# Side-chain changes in a minibinder against the PHLDA2 PH domain

The target was the PH domain of human pleckstrin homology-like domain family A member 2 (PHLDA2). Its modelled binding site ran along a largely hydrophobic helix near the end of the domain and onto the neighbouring strands, which carried several charged side chains.

Target sequence: VLREGELEKRSDSLFQLWKKKRGVLTSDRLSLFPASPRARPKELRFHSILKVDCVERTGKYVYFTIVTTDHKEIDFRCAGESCWNAAIALALI

Starting sequence of the 89-residue minibinder: SLRRRRLYSALQTLLMQAVGIFLDYRRERRRTGSVSAAEIEEVRQLALRLRASMAAVFRGRISPEDEAALREFRRIRRRAERARRRRRQ

This is the structural model for those sequences.
Amino acid sequence: VLREGELEKRSDSLFQLWKKKRGVLTSDRLSLFPASPRARPKELRFHSILKVDCVERTGKYVYFTIVTTDHKEIDFRCAGESCWNAAIALALI
Amino acid sequence: SLRRRRLYSALQTLLMQAVGIFLDYRRERRRTGSVSAAEIEEVRQLALRLRASMAAVFRGRISPEDEAALREFRRIRRRAERARRRRRQ
Repeated sequence: VLREGELEKRSDSLFQLWKKKRGVLTSDRLSLFPASPRARPKELRFHSILKVDCVERTGKYVYFTIVTTDHKEIDFRCAGESCWNAAIALALI
Repeated sequence: SLRRRRLYSALQTLLMQAVGIFLDYRRERRRTGSVSAAEIEEVRQLALRLRASMAAVFRGRISPEDEAALREFRRIRRRAERARRRRRQ
């Protein structure tokens, strides 16, 4: 495990709410575990990631987007001190 | 300190750009073979040096390598501004 901690993913629902996830970063994937035990975890294998774009930095959050090889965009935000965007980017190289 | 935070943020920005180039080069090589393995490795090593500089700056150390990375970032920014001005003309 390279990194473990909290980040938020934008929901796919109509309301596009931010949902807290426990992220687990390993050498080949990012796993996202929801707060609810009934919700299924999601995985993003690194071979499926086209790029990681840093979209915006505010005083509270860093917003970034992972673009997959099939061109889907997954929006994230994290506390600025957590540096999830940099950690994910470094794991891809 | 504020200066240290600004340097850390600048290095992080450059790191993200270097990783973006790495991913583009790796994809281009897979598709066309046009980018050499040596070129990809060179960009990877730049990203790793930037990561090391970020770690050193976080611990409060500013080394000649950190200052060099900042100078390179400033040089890239000036080059981008010059290109933008030429397009306006």

All structures and binding changes here came from computational prediction, and none was measured. In the starting model, the binder's first helix lay across the site, while its second helix met target L90 and I93. Each variant was built from, and compared with, the current lead, meaning the best design up to that point. Target residues are always labelled as such, and all others belong to the binder.

## Around the end of the target helix

The first variant combined R26L and R27W on the first helix, where R26 had grazed target L92 and R27 had rested against target L50. Upon these changes, the complex was predicted to form far less readily. No reliable pose emerged, so there were no new contacts to inspect. Two hydrophobic side chains may have been poor substitutes for flexible, charged ones at this edge, but their effects could not be separated.

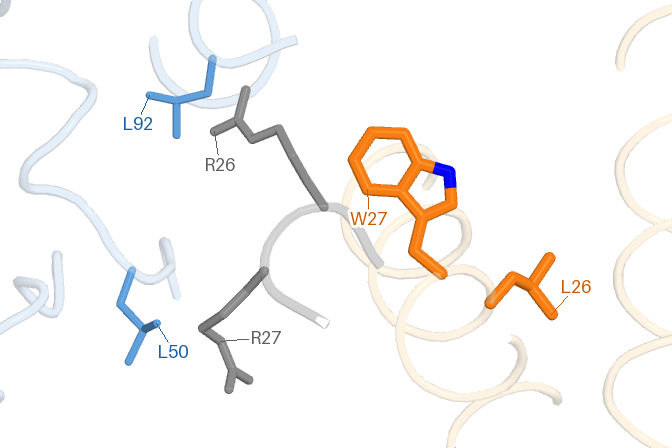
R26L and R27W are shown near target L50 and L92, with old side chains in gray, new ones in orange and target residues in blue. In every panel, a dashed line is a polar contact in that particular model; the text counts only contacts that most of the models share.

On the second helix, R44F replaced an arginine that lay against target I93 and hydrogen-bonded to its backbone. Swapped into the current lead, the change severely impaired predicted binding, and the binder could not be placed with confidence. Phenylalanine can cover a hydrophobic side chain but cannot donate a hydrogen bond, which suggested that the polar tip of R44 mattered.

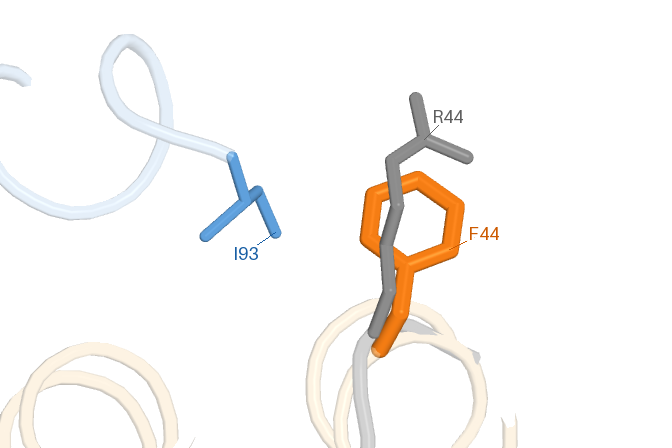
R44F is shown beside target I93.

V19M and L23V altered successive turns of the first helix. V19 had nestled against target A89 and I93, and L23 against target L92. The takeaway for this pair was that modelled binding deteriorated sharply, leaving no dependable pose. Methionine may have crowded a space suited to valine, or the shorter side chain at position 23 may have fallen short of its partner.

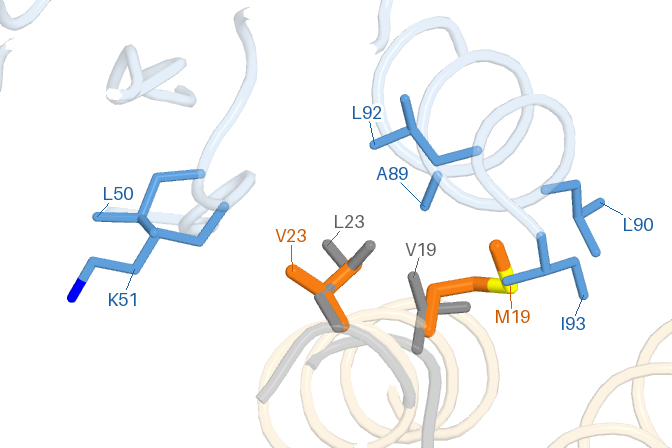
V19M and L23V are shown with target residues including A89, L92 and I93.

## Along the first helix and its neighbouring contacts

Consider S9D with L14A, which changed a serine at the fringe of target R57 and a leucine with no consistent target contact. Together they greatly improved predicted binding, and this variant became the current lead. D9 still only brushed target R57, and A14 made no lasting contact. Nearby, Q12 traded its hydrogen bond to target R57 for one to target N85 and settled against target C54, while L15 shifted from target L90 to target A86.

A negative charge near an arginine could have helped, and alanine suits a helix. However, the direct contacts did not explain so large a gain, and neither change was tested alone.

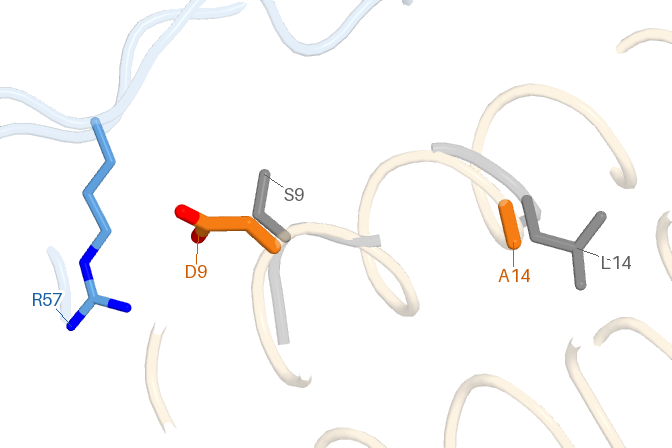
S9D and L14A are shown with target R57.

F22Q put a polar amide in place of an aromatic ring that leaned on target I93. The variant's predicted affinity was roughly maintained, and the lead kept F22. Q22 still lay against target I93, while Q12 left target C54 and N85 and, along with T13, hydrogen-bonded to target R57. An aromatic ring was apparently optional here, perhaps because the methylene groups of glutamine supplied enough surface.

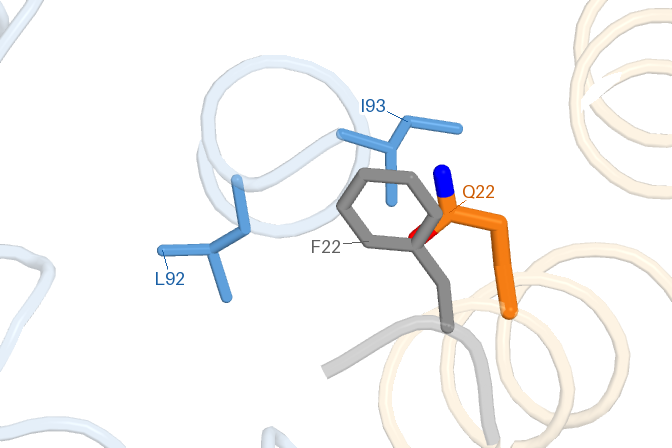
F22Q is shown beside target L92 and I93.

M16D changed a methionine that spanned target V52 on a strand and target N85 and A89 on the helix. With the current lead as the baseline, it lowered computed affinity steeply, and the model settled on no clear arrangement. Aspartate is short and costly to strip of water, so it probably could neither fill this seam nor tolerate burial there.

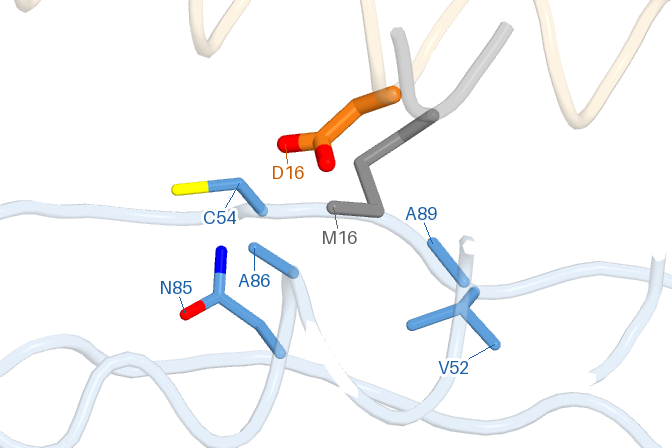
M16D is shown among target V52, C54, N85, A86 and A89.

R44I returned to the second-helix arginine that touched target I93 and bonded to its backbone. Upon this change, the modelled complex formed far less readily, with no trustworthy pose. An aromatic and a branched aliphatic replacement had now fared alike, strengthening the inference that hydrophobic contact could not replace arginine's reach, charge or hydrogen bonding.

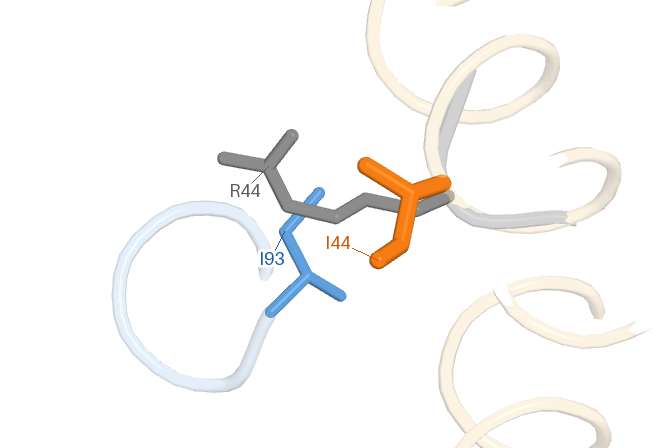
R44I is shown next to target I93.

F22A trimmed the ring that rested on target I93 down to a methyl group. Introduced into the current lead, it impaired predicted binding. A22 still touched target I93, L23 joined it there, and R26 bonded to the backbone of target L92, but Q12 lost its contacts with target C54 and N85. Since glutamine had been tolerated, position 22 seemed to need some side-chain length more than it needed aromatic character.

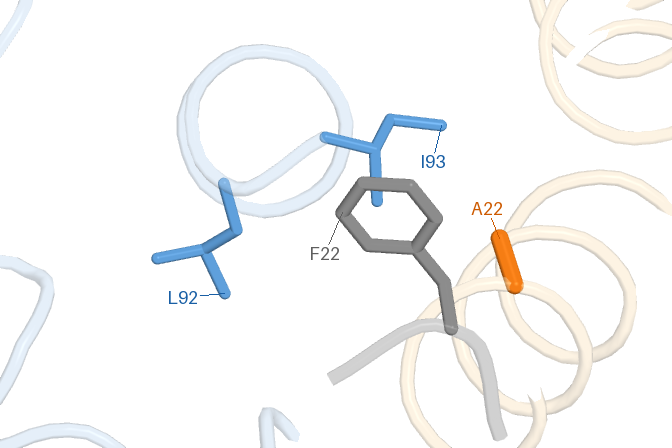
F22A is shown with target L92 and I93.

R27A shortened an arginine that, in the current lead, lay along target L50 and hydrogen-bonded to the backbone of target I49. The takeaway here was that computed binding deteriorated greatly. A27 made no stable contact with the target, and the far end of the interface rearranged, with Y8 meeting target C83 and Q12 leaving target C54 and N85. R27 probably anchored this edge, and its loss may also have contributed to the result for R26L with R27W.

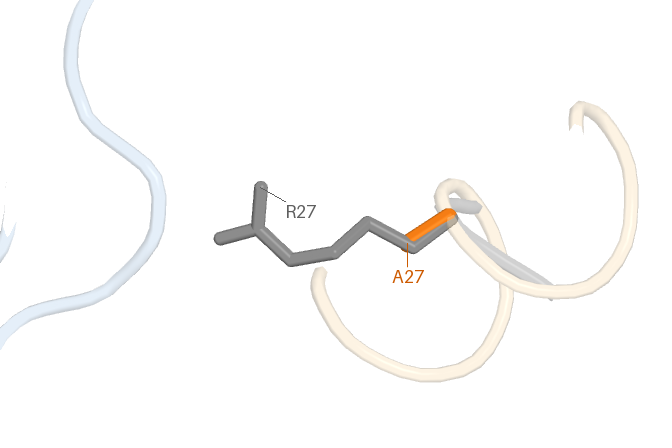
The binder's R27A change is shown in close-up.

## Facing the target strands

Next, consider Q12W, at a glutamine that touched target C54 and hydrogen-bonded to target N85. This change was predicted to worsen binding substantially. W12 pressed against target C54, V62 and N85, but the hydrogen bond was gone, as were the contacts of L15 with target A89 and R51 with target A86. The bulky ring may have displaced its neighbours while giving up a useful polar interaction.

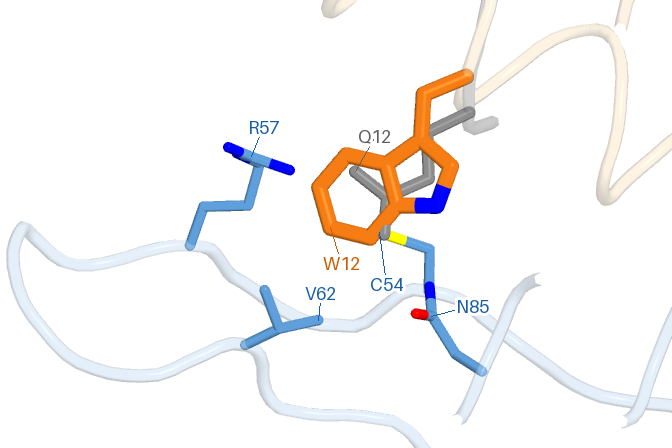
Q12W is shown among target C54, R57, V62 and N85.

Q12F was paired with L23K. Q12 had engaged target C54 and N85, whereas L23 only skimmed target I49, L50, K51 and L92 in this lead. The variant's expected affinity decreased sharply, and no convincing pose remained. That fitted the idea that aromatic rings did not suit position 12, although a new lysine near target K51 could also have caused repulsion.

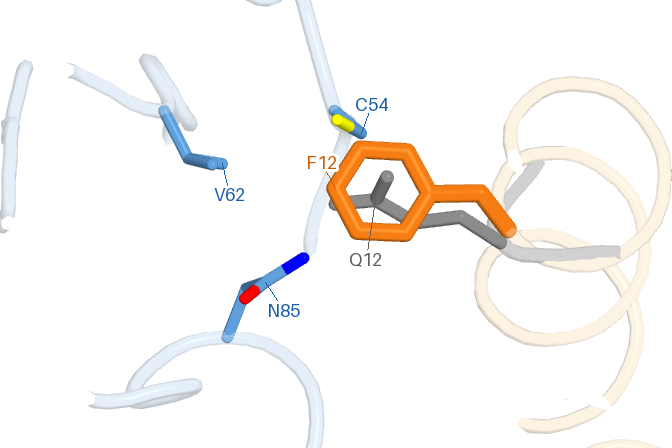
Q12F is shown with target C54, V62 and N85.

G20N added a side chain to the first helix where glycine had made only glancing contact with target K51. Relative to the current lead, it raised predicted affinity, and it was carried forward with S9D and L14A. N20 rested against target K51 and hydrogen-bonded to target D53 and the backbone of target V52. D9 and Q12 also gained hydrogen bonds to target R57, though L15 and M16 lost touch with target A89.

Asparagine's short amide can both donate and accept hydrogen bonds. It likely helped by reaching polar groups along the strand that glycine had left unused.

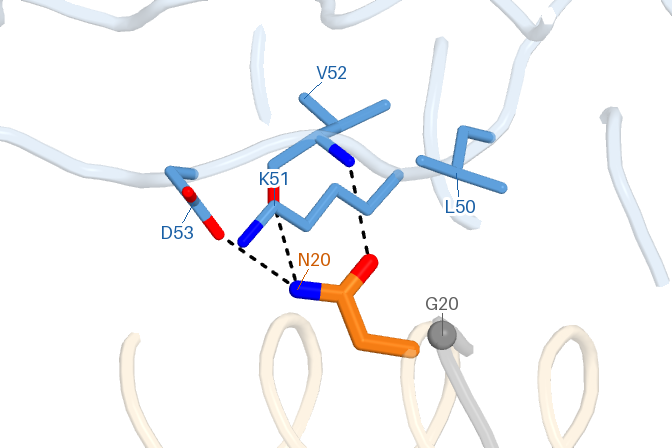
G20N is shown alongside target L50, K51, V52 and D53.

Another variant joined Q12F with L48R. Q12 now bonded to target R57 and N85, and L48 on the second helix sat against target I93. Upon these changes, the complex was expected to form much less readily. F12 contacted target C54, R57, N85 and A86, but R48 scarcely reached target I93. The hydrogen bonds from T13 and the D9 backbone to target R57 disappeared, and R5 brought its own positive charge close to that arginine. Disruption of the polar cluster, loss of the leucine's packing, or both could have been responsible.

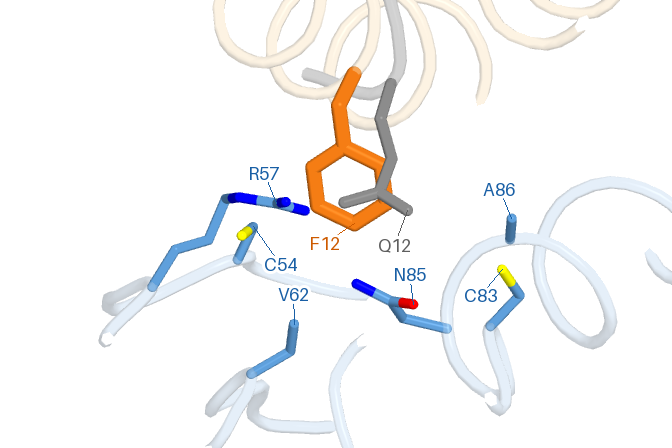
Q12F is shown with target residues including C54, R57, N85 and A86.

## Across the seam between target helix and strands

Y8H exchanged a first-helix tyrosine that lightly touched target C83 for a smaller ring. Swapped into the current lead, the change boosted predicted binding and was kept. H8 remained in only marginal contact with target C83, while M54 on the second helix gained a contact with target A86. The smaller ring may have let the binder settle differently, but the contacts at position 8 did not themselves explain the gain.

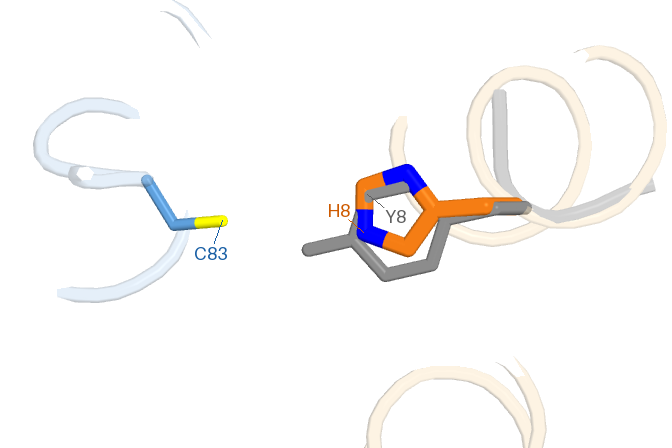
Y8H is shown near target C83.

Q12E and R51G altered the glutamine bonded to target R57 and N85 and a second-helix arginine lying on target L90. The takeaway for this combination was that modelled binding held about steady, so the lead was unchanged. E12 formed a salt bridge with target R57 and kept the hydrogen bond to target N85, while G51 hardly touched target L90. Unlike the aromatic residues, glutamate preserved glutamine's shape and ability to accept hydrogen bonds. Both changes may have been neutral, or a gain from one may have offset a loss from the other.

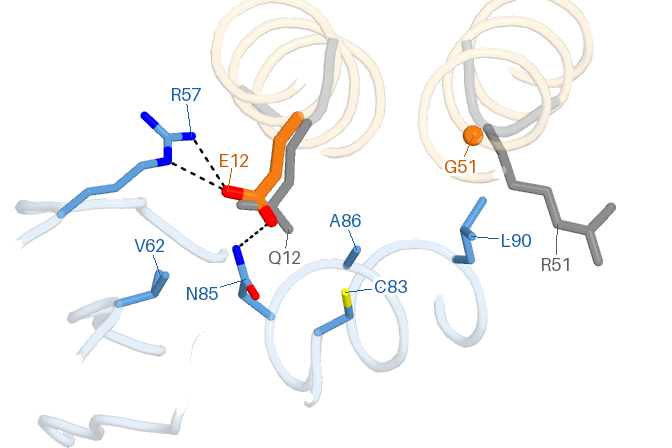
Q12E and R51G are shown with target residues including R57, N85 and L90.

Now consider N20M with L23F, which replaced the asparagine engaging target K51, V52 and D53 and the leucine resting on target L92. The pair greatly worsened predicted binding and left the binder's placement uncertain. Methionine could not reproduce the amide's hydrogen bonds, and phenylalanine may have been too bulky. Position 23 was only ever changed alongside another, so its own preference remained unclear.

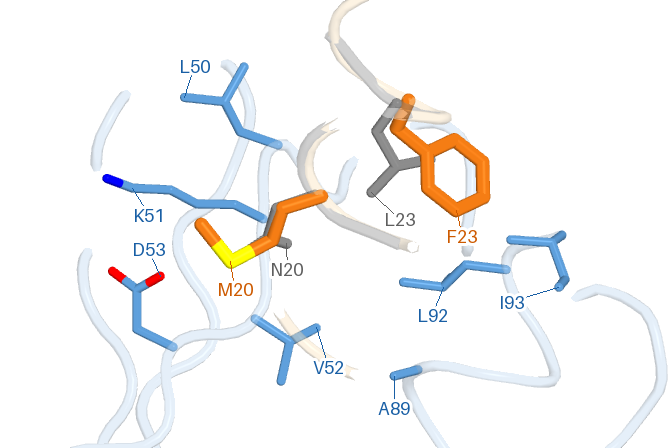
N20M and L23F are shown with target residues including K51, V52, D53 and L92.

M16L substituted a branched hydrophobic side chain for the methionine tucked against target V52, C54 and N85. The variant's computed affinity was essentially maintained, and the lead retained M16. L16 kept those contacts and also reached target A86 and A89, without a clear benefit. Set beside M16D, this suggested that the seam needed hydrophobic filling but allowed some freedom of shape.

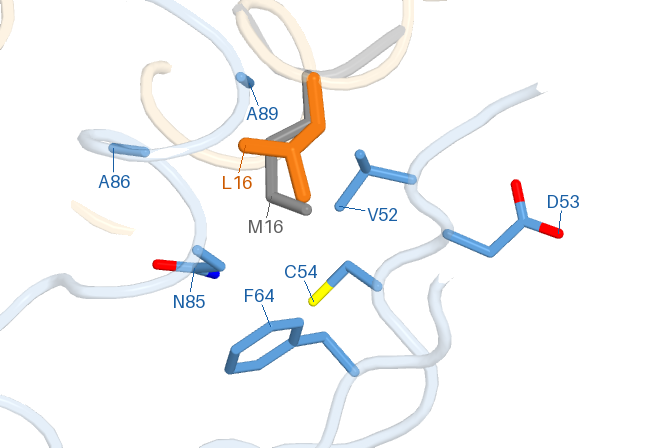
M16L is shown among target residues including V52, C54, N85, A86 and A89.

## The whole interface

The best design overall carried Y8H, S9D, L14A and G20N. It had a confidently modelled interface and was predicted to bind far better than the starting design.

Final sequence: SLRRRRLHDALQTALMQAVNIFLDYRRERRRTGSVSAAEIEEVRQLALRLRASMAAVFRGRISPEDEAALREFRRIRRRAERARRRRRQ

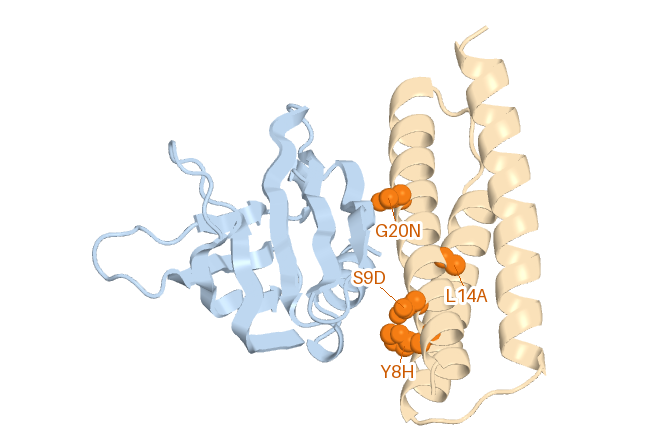
The whole final complex is shown with the target in pale blue, the binder in pale orange and the side chains that differ from the start as orange spheres.

The predictions favored a binder that laid a hydrophobic stripe along the target helix. L15, M16, V19, F22 and L23 supplied it, supported by L48 and M54 from the second helix. Position 16 suited methionine or leucine, and position 22 accepted phenylalanine or glutamine more readily than alanine.

Toward the target strands, the predictions favored polar side chains: asparagine at position 20 for target V52 and D53, and glutamine, or possibly glutamate, at position 12 for target R57 and N85. D9, whose predicted benefit was seen only together with A14, joined T13 around target R57, and histidine was preferred to tyrosine at position 8. Arginines at positions 27 and 44 appeared to secure the edges by reaching the target backbone near target L50 and at target I93.

The changes to avoid, by these predictions, were aspartate at position 16, aromatic rings at position 12, truncation at position 22 or 27, and hydrophobic replacements for R44.